Side-chain swaps in a minibinder against a YchJ-like domain

The target was a YchJ-like middle NTF2-like domain-containing protein from Pseudomonadota: MSLAHCCGPLHGGEAAPDAERLMRSRYSAFVLGNVPYLLATWHRSQRPAELTLEAGAKWLGLDIRQHRVTGADTAEVEFVARFRVGGKAVRQHERSRFVRDDGRWFYVDGDVL

The starting binder was an 80-residue helical miniprotein: MEITLSQLYFYIRAMLRDADKYSIEELEFMIRAIEEELREYRERRRENNGKISSDDNQRFMMMKQMLYLLMSQLDEKKNQ

A model of the two together, with the target as the first chain:
Amino acid sequence: MSLAHCCGPLHGGEAAPDAERLMRSRYSAFVLGNVPYLLATWHRSQRPAELTLEAGAKWLGLDIRQHRVTGADTAEVEFVARFRVGGKAVRQHERSRFVRDDGRWFYVDGDVL
Amino acid sequence: MEITLSQLYFYIRAMLRDADKYSIEELEFMIRAIEEELREYRERRRENNGKISSDDNQRFMMMKQMLYLLMSQLDEKKNQ
């Protein structure tokens, strides 16, 4: 199963139903190099000016540790993502914060764990 | 001390290319420096009621990226 089939409708513009699905779609977008999607799903309050991804990233796995609804329009997702970039295996453990704005979920920022 | 976008770009590429050249002590020092920069960035964001430029957001994102690279390499060296 390809990552595009997992998350293609969301990459095509459908709103993610919750923060966890948005998190999964953003992980696959990082792997696929879909920069426009990553910027579009970043809440404007914390959106970087530009995003350059290293070519050749390989998905090694994503483990959702916890999905916590923190308010009517807020949530947190704790995850461990693993990928290989430039020959280096990278482990990213983060508790990410998400907000729903105008019916759509956005990534805001997160704490490095 | 504020890390510039140009410095972050070069450090990230250097880590991807030459991670094995850094000692545990060097990695720990670099991790502490990035952690301090992230703390200062969050304090500035609070002080400005969340009004932070897109360039500052980019710097924050790149500092987190560098921190993940450094922590991953440190873990690798400690488990060798």

The site covered the target's strands around V85 to E94 and Y107 to V112, plus loop residues from W42 to E54. All structures and binding effects here were computed, and none was measured. Each candidate was built on the current lead, initially the starting binder, and compared with it.

With I12->Y in helix 1, the complex was predicted to be more stable. Isoleucine had made no steady contact, whereas the longer tyrosine packed on target E54, probably extending the interface. Binder L16 and D20 also engaged target K88, although binder Q73 lost its hydrogen bond there. This became the current lead.

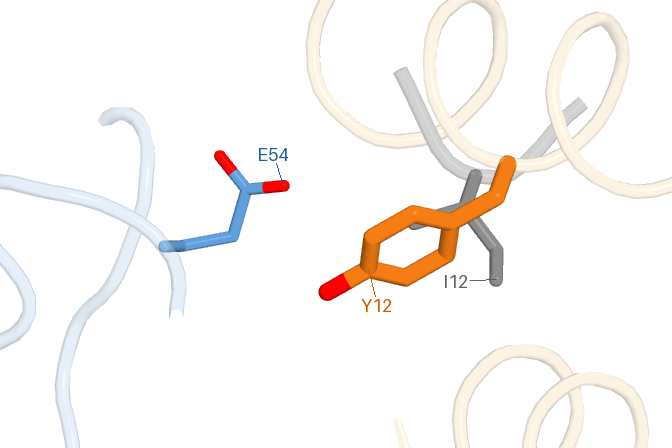
I12->Y beside target E54, with the old side chain gray, the new one orange and the target blue. In every panel, a dashed line is a polar contact in that particular model; some don't hold up in repeat predictions, and the text doesn't count them.

The predicted effect of R13->M in helix 1 was weaker binding. Arginine had formed a salt bridge with target E54, which the uncharged methionine only grazed. Losing that charge pair was the plausible cause, and R13 stayed.

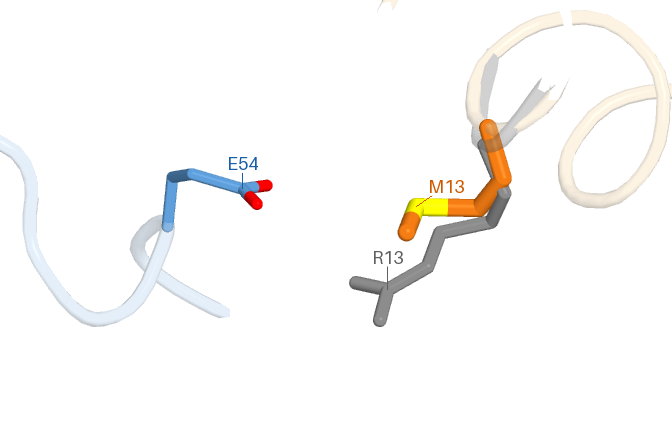
R13->M beside target E54.

Introduced into helix 2, R45->A was a large predicted setback. Arginine had packed on and hydrogen-bonded to target Q46 and formed a salt bridge with target D109. Alanine kept no steady contact, and binder L16, D20 and S54 lost interactions too. Arginine's contacts apparently outweighed any repulsion from nearby target R97, and it was retained.

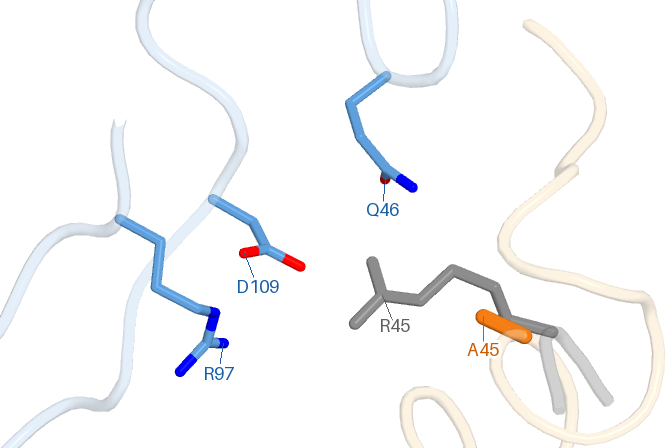
R45->A with target Q46, R97 and D109.

Together, D18->E, M30->A and K64->R pushed predicted binding sharply downward. In the lead, D18 in helix 1 had only brushed target K88, and M30 in helix 2 had no steady contact. K64 in helix 3 had paired with target E94, hydrogen-bonded to Y107 and the G110 backbone, and packed on V112. The candidate could not be placed reliably on the target, so no swap could be singled out. It was dropped.

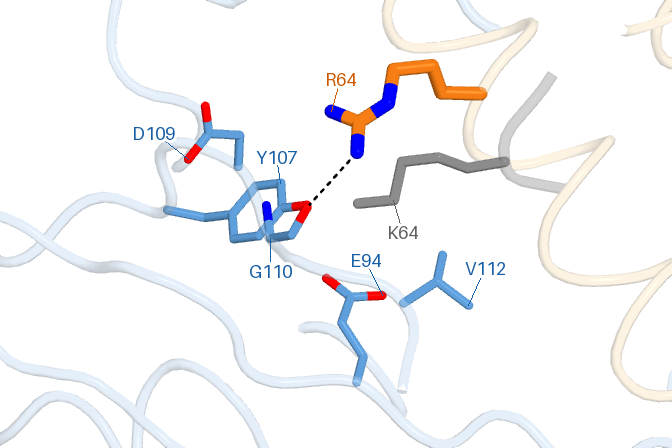
K64->R with target E94, Y107, D109, G110 and V112.

Y12->F, D18->N and R42->L amounted to a severe predicted impairment, again without a trustworthy binding arrangement. The first swap removed a hydroxyl from the ring lying on target E54, and the second removed a charge near target K88. Leucine in helix 2 could not reproduce arginine's salt bridge to target D111 or its hydrogen bond to the G110 backbone. Which loss mattered was unresolved, and the lead stood.

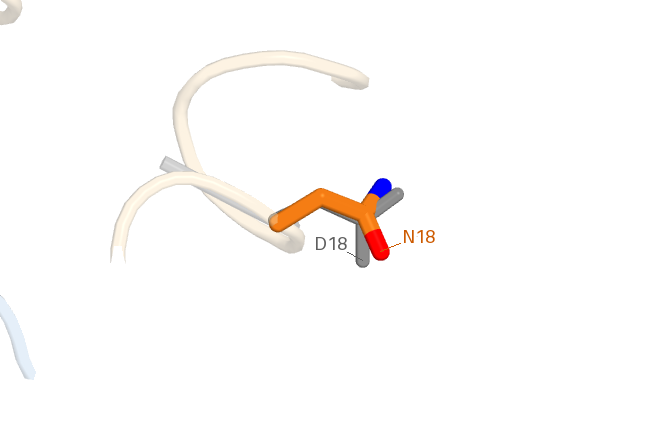
D18->N overlaid on the earlier design's pose, with no target residue close enough to draw.

Once the binder acquired L16->Y in helix 1, the modelled complex was less stable. Both residues packed on target E54 and V85 and made a backbone hydrogen bond to K88, so the contacts did not explain the decline. Leucine stayed.

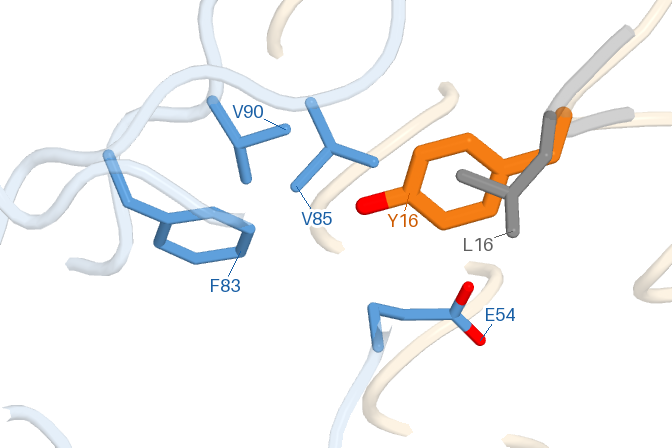
L16->Y with target E54, F83, V85 and V90.

The expected effect of Q58->D in helix 3 was much weaker binding. Glutamine had packed on target P48 and E50, hydrogen-bonding to both the side chain and backbone of E50. Aspartate settled on P48 and the neighboring A49 instead, while binder S54 lost its backbone bond to A49. A short, acidic side chain probably suited the glutamate poorly, and the swap was discarded.

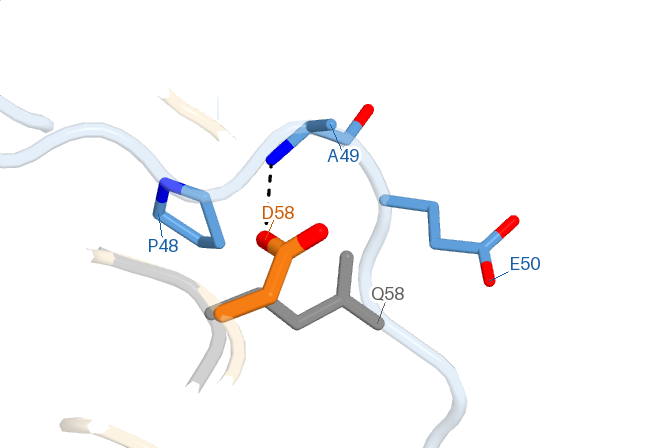
Q58->D with target P48, A49 and E50.

As a set, E35->R, N57->I and M61->Y were a predicted improvement. In helix 3, I57 gave up asparagine's hydrogen bonds to the target S45 and R47 backbones but packed on Q46, R47 and P48. Y61 kept methionine's packing on target W42 and L51, though not P48. R35 in helix 2 came into faint contact with target V112. Nonpolar cover for the loop may have helped, but no swap was tested alone. All three entered the current lead.

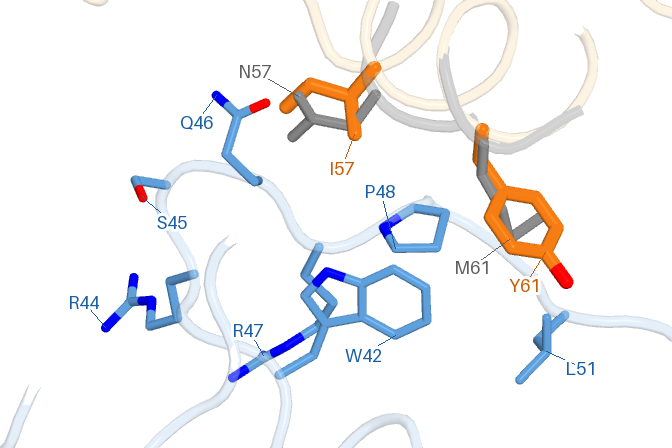
N57->I and M61->Y with target W42, the R44 to P48 stretch and L51.

L16->F, L67->F and Y68->Q drove computed binding far downward. F16 added packing on target G86 but lost the backbone bond to K88, and binder R17, D20 and L69 also lost contacts with K88. In helix 3, F67 lay on target V112 as leucine had. Q68 still packed on target Q92 and V112 but lacked tyrosine's hydrogen bond to E94. Either the missing ring or the loosened hold on K88 could have contributed. None was kept.

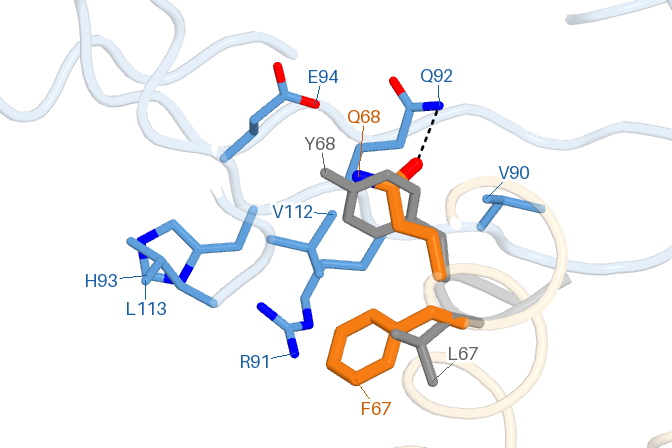
Y68->Q and L67->F with target V90 to E94, V112 and L113.

For R45->K, Y61->T and L67->Y, the computed verdict was probable impairment. Lysine preserved the bonds to target Q46 and D109 but lost the packing on Q46. The small threonine hardly reached target W42 and L51, plausibly leaving that hydrophobic patch poorly covered. Y67 remained on target V112, where binder L38 gained packing and M71 lost it. The lead was unchanged.

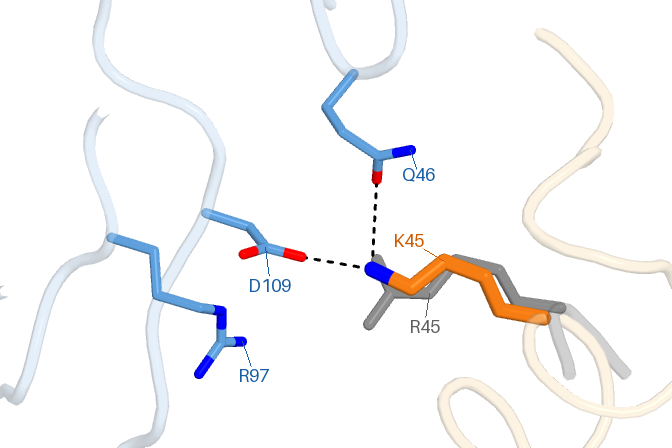
R45->K with target Q46, R97 and D109.

With R42->K, L67->A and Y68->W, the complex was predicted to be more stable. R42 had by then only skimmed target G110 and D111, whereas K42 formed a salt bridge with D111. A67 still packed on target V112. W68 spread across target Q92, H93, E94 and V112, trading tyrosine's hydrogen bond to E94 for one to the H93 backbone. Binder K64 lost its bonds to target E94 and Y107. The broad indole and the renewed charge pair may both have helped, and the three swaps joined the current lead.

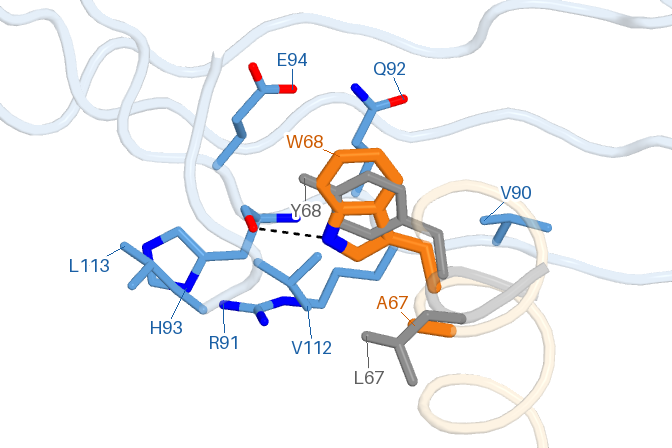
Y68->W and L67->A with target V90 to E94, V112 and L113.

R13->I, A19->V and D20->E, all in helix 1, were predicted to weaken binding. Isoleucine lost arginine's salt bridge to target E54. V19 and E20 both packed on target K88, but the longer acid did not keep aspartate's salt bridge. Binder K64 regained its bonds to target E94 and Y107, apparently too little to offset the broken pairs. The swaps were dropped.

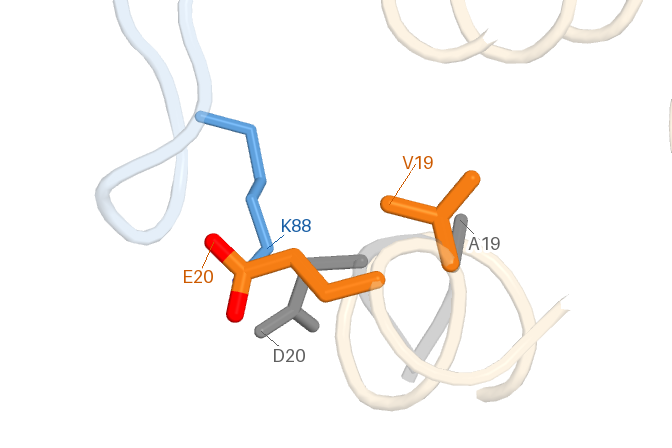
D20->E and A19->V beside target K88.

On its own, K64->N was a predicted setback. Asparagine still packed on target V112 but lost the hydrogen bond to the G110 backbone, and binder W68 lost its packing on target H93. This position, near acidic target residues, seemed to need length or positive charge, so lysine stayed.

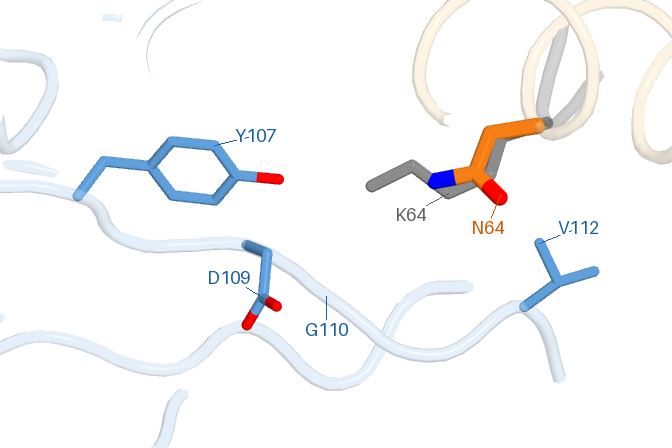
K64->N with target Y107, D109, G110 and V112.

K64->R, this time alone, moved predicted binding essentially nowhere. Arginine kept the contacts with target G110 and V112 and added bonds to E94 and Y107, while binder W68 again lost its packing on H93. Either long, basic residue appeared acceptable, suggesting that this swap alone had not sunk the earlier candidate containing it. The lead kept K64.

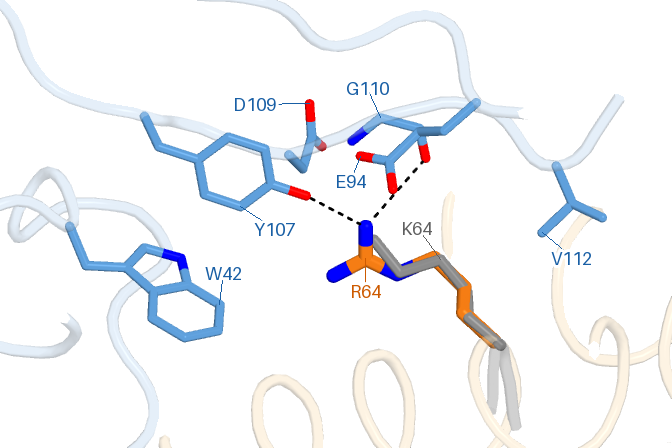
K64->R with target W42, E94, Y107, D109, G110 and V112.

Q58->R was predicted to be a wash. Arginine replaced glutamine's hydrogen bond to the target E50 backbone with packing and a salt bridge on E50. Unlike aspartate, it stayed engaged with that residue, but the exchange seemed even, and Q58 remained.

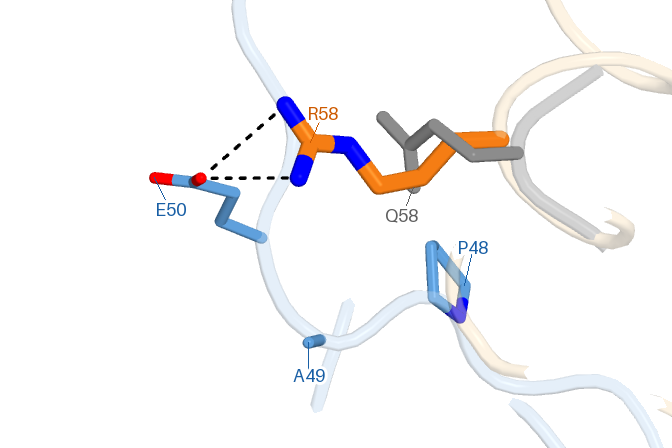
Q58->R with target P48, A49 and E50.

After A33->I, I52->M and K64->R, the modelled complex was about as stable as before. Position 33 in helix 2 made no steady contact with either side chain, and M52 in the loop lost isoleucine's faint touch on target Q46. R64 packed on target V112 and hydrogen-bonded to Y107 instead of G110, suggesting that the G110 bond itself was dispensable. These swaps were not adopted.

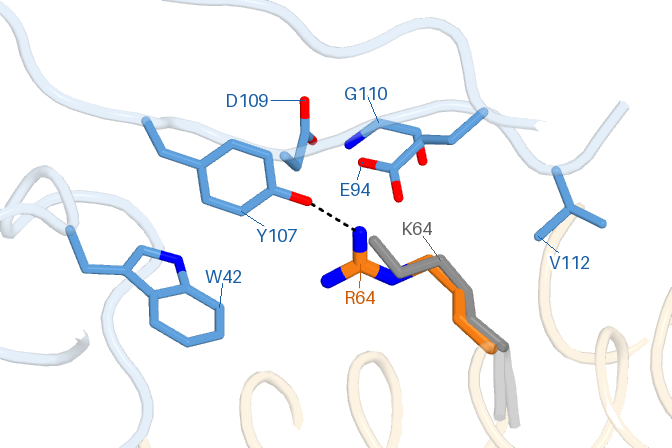
K64->R with target W42, E94, Y107, D109, G110 and V112.

The best design carried I12->Y, E35->R, R42->K, N57->I, M61->Y, L67->A and Y68->W. It had a confidently modelled interface and was predicted to bind far better than the start: MEITLSQLYFYYRAMLRDADKYSIEELEFMIRAIREELREYKERRRENNGKISSDDIQRFYMMKQMAWLLMSQLDEKKNQ

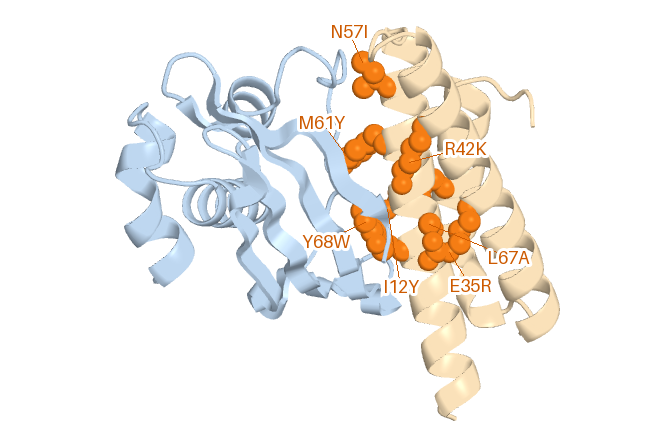
The final complex, target pale blue and binder pale orange, with changed side chains as orange spheres.

Overall, the predictions favored a binder whose helix 3 covered the target with large side chains: W68 across target Q92 to E94 and V112, Y61 on W42 and L51, and I57 on Q46 and P48. Alanine sufficed at 67. These choices arrived in groups, so their individual worth remained uncertain. Single swaps gave firmer support for binder R45 against target Q46 and D109, R13 against E54, tyrosine at 12 and leucine at 16. They also favored lysine or arginine at 64, and glutamine or arginine at 58 facing target E50. Binder K42 and D20 completed the charge pairing with target D111 and K88. The predictions argued against alanine at 45, aspartate at 58, asparagine at 64, uncharged residues at 13 and tyrosine at 16.